# A minibinder for a Chitinophaga DUF2384 protein

The target was a DUF2384 domain-containing protein from Chitinophaga, possibly just one domain of the full protein.

Target sequence: MNLKSDKAKTGAGKKPAAPRKSLTDDMLVSYESIVKMQEMLYSKKIEAARAGVTKEQLTRLKEIFELDYDTLSTLLIVTNRSLHLKKGKDILSRNVSDRIIAIADVFSLGYNVFRERELFHNWLKSPSDDLDGVVPIALLDTFTGIEEVKKRLQRIDAFN

The starting design was a 64-residue minibinder: NEKLKMLQETFKMLKELIKILKKMAKKAEEEGDEKKLREIERILMKAKVAAAEVEFFVEEEEAQ

Computed backbone of the complex, before any changes:
């Protein structure tokens, strides 16, 4: 029995693929990497959410964003206990990872609009009259609220 | 409508303030006065936030 394989001819001239870096390893490591998320294609942000965020990446984001664990667990719709049970390189669920990427994208936009980390963090944590006195960070626990905060950031950006 | 007129005048004033603050920031930068430049840039950002908020209220009032 002679099985004809066409793979040998289609494989001619292939170069070895370079090792791929994890998208989350590069994008969620520093203030500067968060700022650069605005340069990312939408499709790359989706890929990062699907690949998942590790617990150690989340811990690093908590430090960059200057959030406490109570706030973080509220935004991610998880308990503090369930969050602390995850360790190091454990990949968080698809839903939690997607929320993390969406929230990181808000921070990325805010850093680009305000051009200073502290100015954006102060705005994010101060009551807003056009949000009926709601603190903008409190809206980030839903995707609808995330989009509303992004719209407000874009209004501010129009004056840059 | 009186509310709409008030909001529109406030927005106009905020846009003029932003224009003035941008000129002051450029002058401070040209003079190399880094402390003054930083102070003006913080005030400028507050003015931009206020302008964005008032613009939102103008649009909301216009939609009624």
């Amino acid at each position: 029995m002679n099985l004809k394989s066409d793979k040998a001819k289609t494989g001619a001239g292939k170069k070895p693929a370079a090792p791929r870096k994890s998208l989350t390893d590069d994008m969620l490591v520093s203030y500067e990497s968060i700022v650069k998320m605005q340069e990312m294609l939408y499709s790359k942000k989706i890929e990062a959410a699907r690949a998942g965020v590790t617990k150690e990446q989340l811990t690093r984001l908590k430090e960059i964003f200057e959030l406490d664990y109570d706030t973080l667990s509220t935004l991610l719709i998880v308990t503090n206990r369930s969050l602390h049970l995850k360790k190091g390189k454990d990949i968080l669920s698809r839903n939690v990872s997607d929320r993390i990427i969406a929230i990181a994208d808000v921070f990325s936009l805010g850093y680009n609009v305000f051009r200073e980390r502290e100015l954006f963090h102060n705005w994010l944590k101060s009551p807003s009259d056009d949000l009926d006195g709601v603190v903008p960070i409190a809206l980030l626990d839903t995707f609808t609220g995330i989009e509303e905060v992004k719209k407000r950031l874009q209004r501010i950006d129009a004056f840059n | 409508n009186e509310k709409l007129k008030m909001l529109q005048e406030t927005f106009k004033m905020l846009k003029e303030l932003i224009k003035i603050l941008k000129k002051m920031a450029k002058k401070a930068e040209e003079e190399g006065d880094e402390k003054k430049l930083r102070e003006i840039e913080r005030i400028l950002m507050k003015a931009k936030v206020a302008a964005a908020e008032v613009e939102f209220f103008v649009e909301e009032e216009e939609a009624q």

The target's site combined helical residues, including hydrophobic Phe114, Leu119, Trp123, Ile156 and Phe159 and basic Arg152 and Arg155, with loop residues such as Glu116, Asp129, Asp130, Asp132 and Asn160. The binder's second helix made most of the contacts, while its first helix met the target at Phe159.

All structures and binding effects here came from computation rather than experiment. Each variant was built on and compared with the baseline, the best design up to that point.

## Glu59Tyr

Predicted affinity fell sharply with Glu59Tyr. Glu59, on the binder's second helix, had formed a salt bridge with target Arg155. The neutral tyrosine only grazed that arginine, apparently a poor trade for a charge pair.

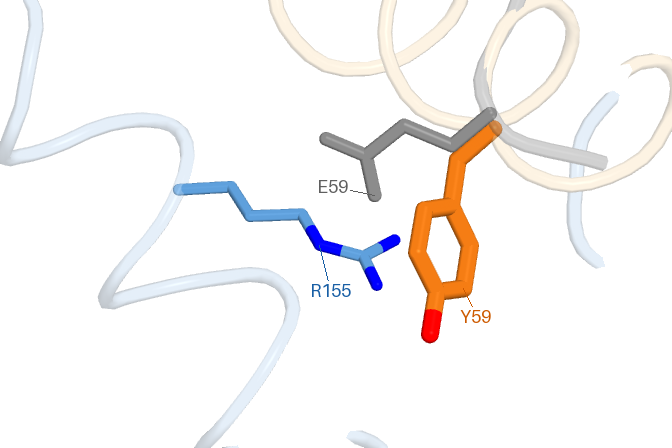
Glu59Tyr beside target Arg155, with the old side chain in gray, the new one in orange and target residues in blue. Dashes in these pictures mark polar contacts in a single prediction; only those that persist from model to model count as bonds in the text.

## Glu59Lys

Glu59Lys underperformed in silico. Lysine made no lasting target contact, binder Glu55 lost its own salt bridge to target Arg155, and binder Phe56 stopped packing against Arg152 and Arg155. A positive charge probably sat badly beside these arginines.

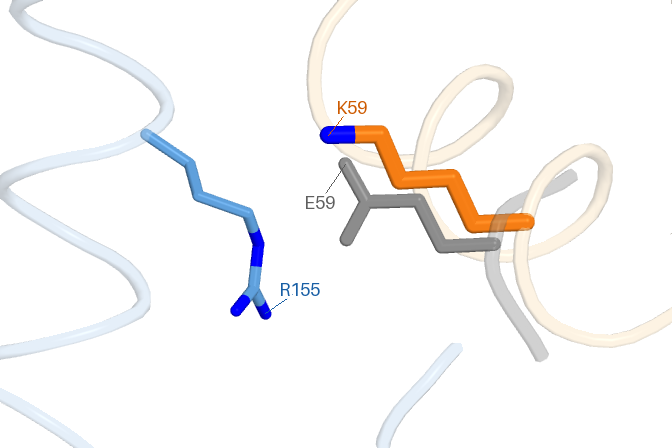
Glu59Lys with target Arg155.

## Glu59Leu

Glu59Leu underperformed by a wide margin in silico. Leucine found no stable partner, and both Glu59's and Glu55's salt bridges to target Arg155 disappeared. Since an uncharged residue also fared badly, the missing acid looked like the shared problem.

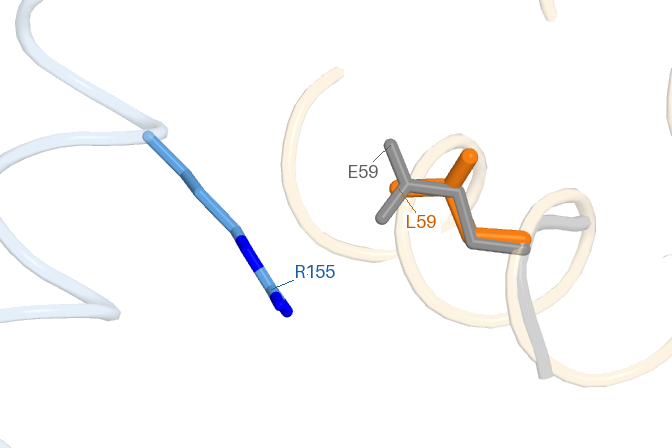
Glu59Leu with target Arg155.

## Lys48Gln and Glu53Arg

Together, Lys48Gln and Glu53Arg sent predicted affinity steeply down. On the second helix, Lys48 had packed against target Phe159 and Asn160 and hydrogen-bonded to the latter, while Glu53 lay near the like-charged Asp129 and Asp130. The variant could not be placed reliably on the target, leaving the responsible substitution unclear.

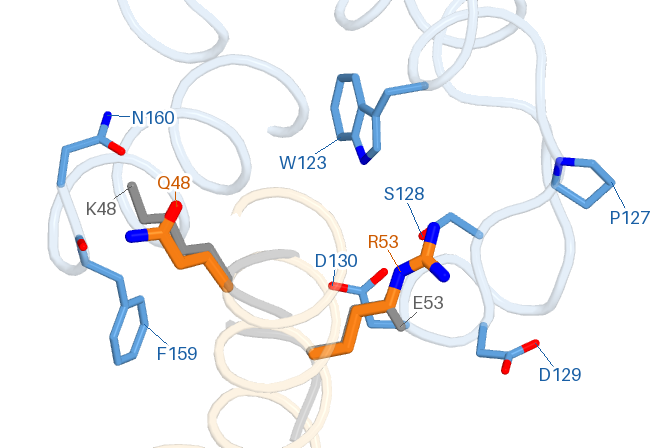
Lys48Gln and Glu53Arg, overlaid on the earlier design's pose, with target Trp123, Asp129, Asp130, Phe159 and Asn160.

## Lys22Gln and Phe56Gln

The Lys22Gln and Phe56Gln variant greatly underperformed in silico. Lys22, on the first helix, had hydrogen-bonded to the backbone of target Phe159, and Phe56 had rested against target Asp130, Arg152 and Arg155. No trustworthy binding pose emerged. Losing the broad aromatic face may have mattered, but neither substitution was tested alone.

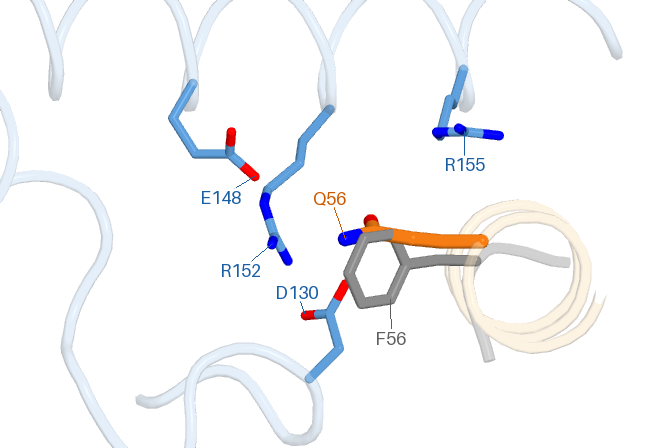
Phe56Gln with target Asp130, Glu148, Arg152 and Arg155.

## Phe11Met and Lys15Glu

Predicted affinity held about level with Phe11Met and Lys15Glu, both on the first helix. Methionine packed against target Phe159 as phenylalanine had, suggesting that another greasy side chain could serve. Lys15 had only brushed Phe159, and glutamate made no persistent contact. The baseline stayed.

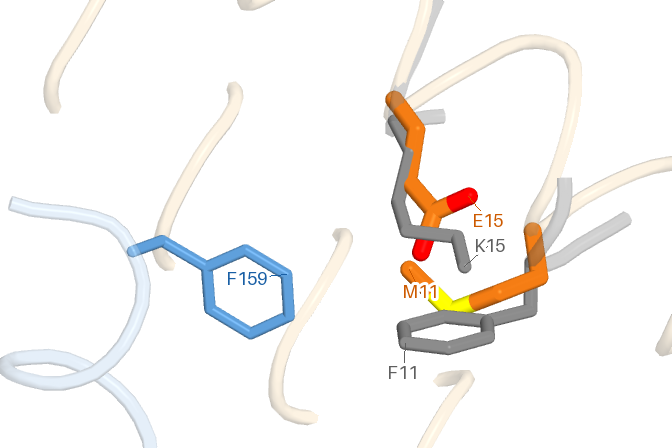
Phe11Met and Lys15Glu with target Phe159.

## Glu59Asp

Glu59Asp outperformed the baseline in silico and was carried forward. Aspartate kept the salt bridge to target Arg155 with a side chain one carbon shorter. Lower flexibility might have helped, though the contacts alone did not explain the gain.

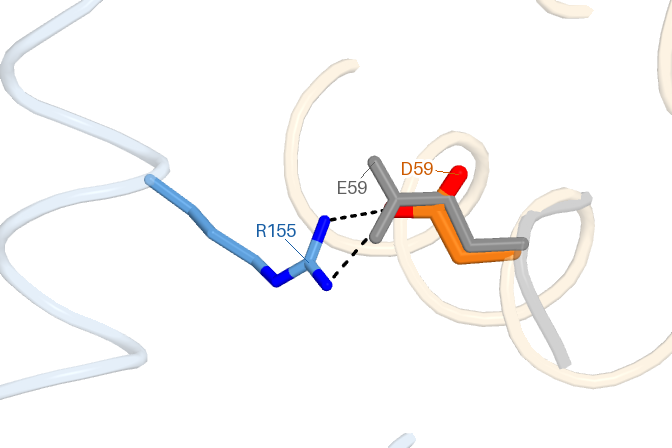
Glu59Asp with target Arg155.

## Glu53Arg

Predicted affinity rose with Glu53Arg, which joined the baseline. Glutamate had pressed against target Asp130, close to Asp129. Arginine kept the packing and formed a salt bridge to Asp130, plausibly turning repulsion into attraction. This cast suspicion on Lys48Gln in the earlier pairing.

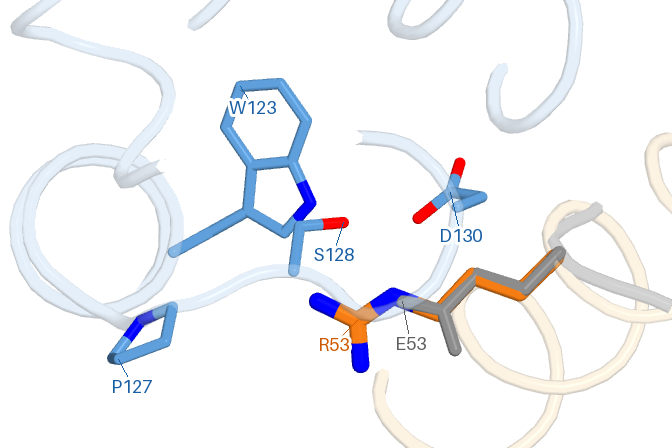
Glu53Arg with target Trp123, Pro127, Ser128 and Asp130.

## Arg42Gln

Arg42Gln performed much like the baseline in silico and was not kept. Arg42, on the second helix, had formed a salt bridge with target Glu116, which glutamine scarcely reached. That charge pair seemed dispensable.

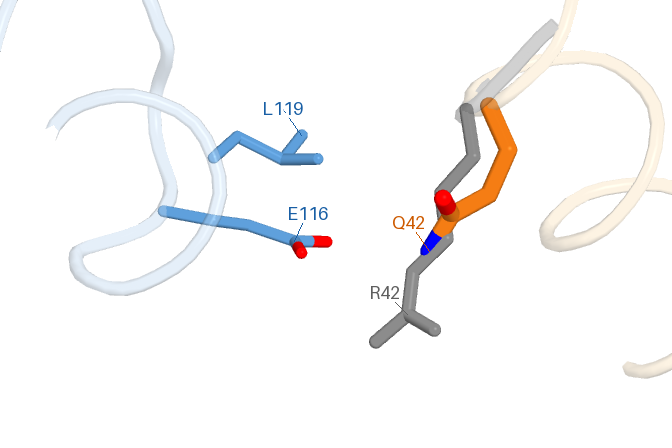
Arg42Gln with target Glu116 and Leu119.

## Arg53Lys and Asp59Phe

Combining Arg53Lys with Asp59Phe caused a large fall in predicted affinity. Lysine still lay against target Asp130 but lost the salt bridge, while phenylalanine gave up the bridge to Arg155 and found no lasting contact. Binder Phe56 also came off Arg155, although Lys22 gained a hydrogen bond to the target's Asn160 backbone. The result fitted the earlier losses at position 59, but Lys53 may have contributed.

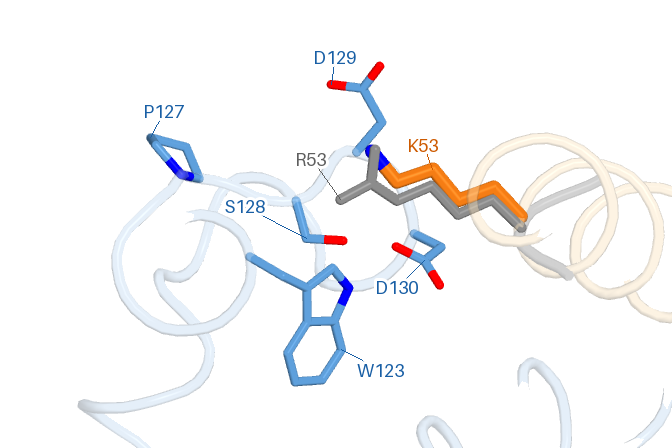
Arg53Lys with target Trp123, Ser128, Asp129 and Asp130.

## Arg42His and Arg53Gln

With Arg42His and Arg53Gln, predicted affinity rose, and both entered the baseline. Each traded a salt bridge for a hydrogen bond: His42 to target Glu116, and Gln53 to target Asp130, against which it still packed. Binder Lys48 also gained packing against Asn160. Neither substitution could be credited alone, but these acidic partners evidently did not require a positive charge opposite them.

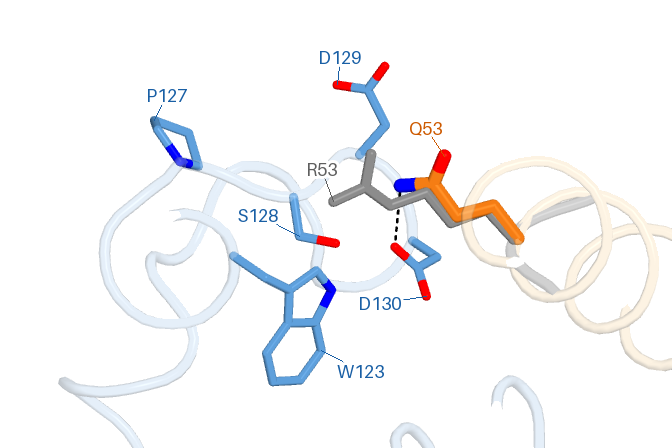
Arg53Gln with target Trp123, Ser128, Asp129 and Asp130.

## Lys48His

Lys48His on its own underperformed badly in silico. Lysine had lain along target Phe159 and hydrogen-bonded to Asn160, whereas the histidine variant had no dependable pose. Histidine, like glutamine, is shorter and usually neutral, so lysine's reach or charge was probably important.

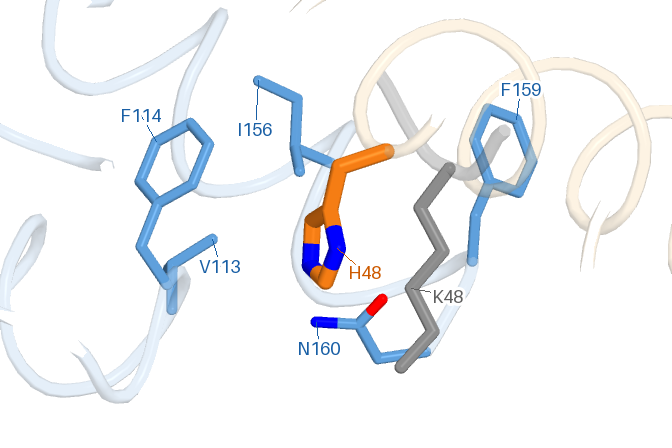
Lys48His with target Phe114, Ile156, Phe159 and Asn160.

## Met6Glu and Glu60Arg

Met6Glu plus Glu60Arg outperformed in silico and became the new baseline. Position 6, on the first helix, had no regular target contact before or after. Glu60, late in the second helix, had none either, but arginine formed a salt bridge with target Asp132. That bridge was the likelier explanation, although no variant separated the two.

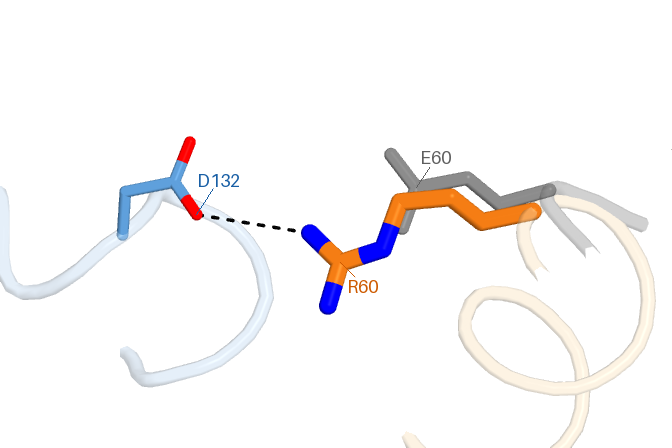
Glu60Arg with target Asp132.

## Val49Met

Val49Met lowered predicted affinity. Valine had nestled among target Phe114, Trp123 and Ile156. Methionine kept the aromatic contacts but lost Ile156, suggesting that the compact, branched side chain fitted this hydrophobic patch better.

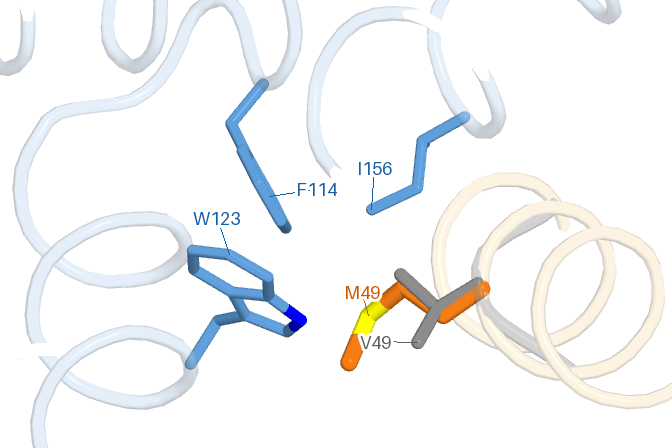
Val49Met with target Phe114, Trp123 and Ile156.

## Phe57Lys

In silico, Phe57Lys underperformed. Like phenylalanine, lysine packed against target Asp129 and Asp130, and it added a salt bridge to Asp129. Binder Glu55 gained packing on Arg155, and Arg60 a hydrogen bond to the Asp130 backbone. However, binder Gln53 lost its hydrogen bond to Asp130 and Phe56 its packing there. The ring may have helped seat its neighbors against this loop.

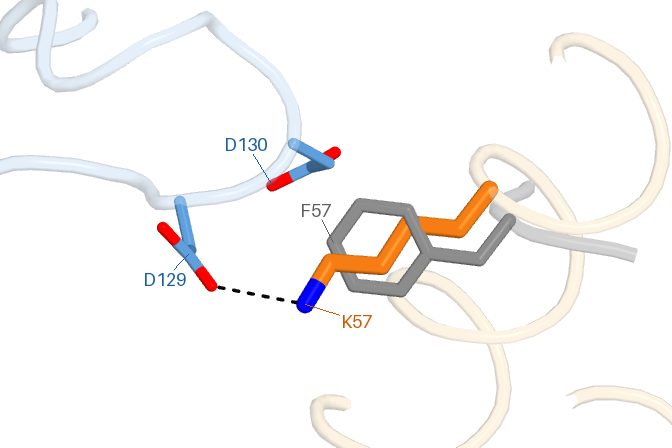
Phe57Lys with target Asp129 and Asp130.

## His42Ala and Glu55Arg

Predicted affinity fell a long way with His42Ala and Glu55Arg. Alanine lost the hydrogen bond to target Glu116, and Arg55 hardly met target Arg155, glutamate's former salt-bridge partner. Binder Gln53's hydrogen bond to Asp130 and Phe56's packing on Arg155 also vanished. Given the earlier tolerance at position 42, the charge reversal was the stronger suspect, though it was not isolated.

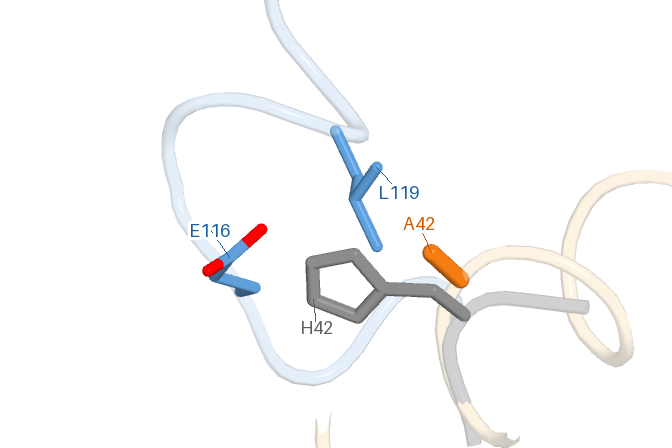
His42Ala with target Glu116 and Leu119.

## The final design

The best design carried Met6Glu, Arg42His, Glu53Gln, Glu59Asp and Glu60Arg. It far outperformed the starting design in silico, with a confidently predicted interface.

Final sequence: NEKLKELQETFKMLKELIKILKKMAKKAEEEGDEKKLREIEHILMKAKVAAAQVEFFVDREEAQ

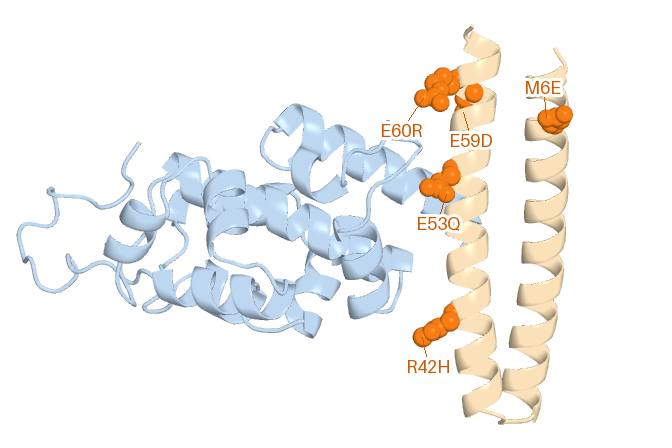
The final complex, with the target in pale blue, the binder in pale orange and side chains that differ from the start as orange spheres.

## What this target wants

The predictions favored acids facing target Arg155: aspartate at binder position 59, with Glu55 alongside. Across from the target's acidic residues, the best combination was hydrogen-bonding His42 and Gln53 plus Arg60 reaching Asp132.

Packing in the models came from compact Val49 against target Phe114, Trp123 and Ile156, Met45 against Phe114 and Leu119, and aromatic Phe56 and Phe57 against the charged side of the site. Binder Phe11, Ile18, Lys22 and Lys48 surrounded target Phe159, with Lys48 appearing especially hard to replace.

The predictions argued against removing or reversing the negative charge near Arg155, keeping glutamate at position 53, lengthening Val49 to methionine, shortening Lys48, and trading the Phe57 ring for a salt bridge.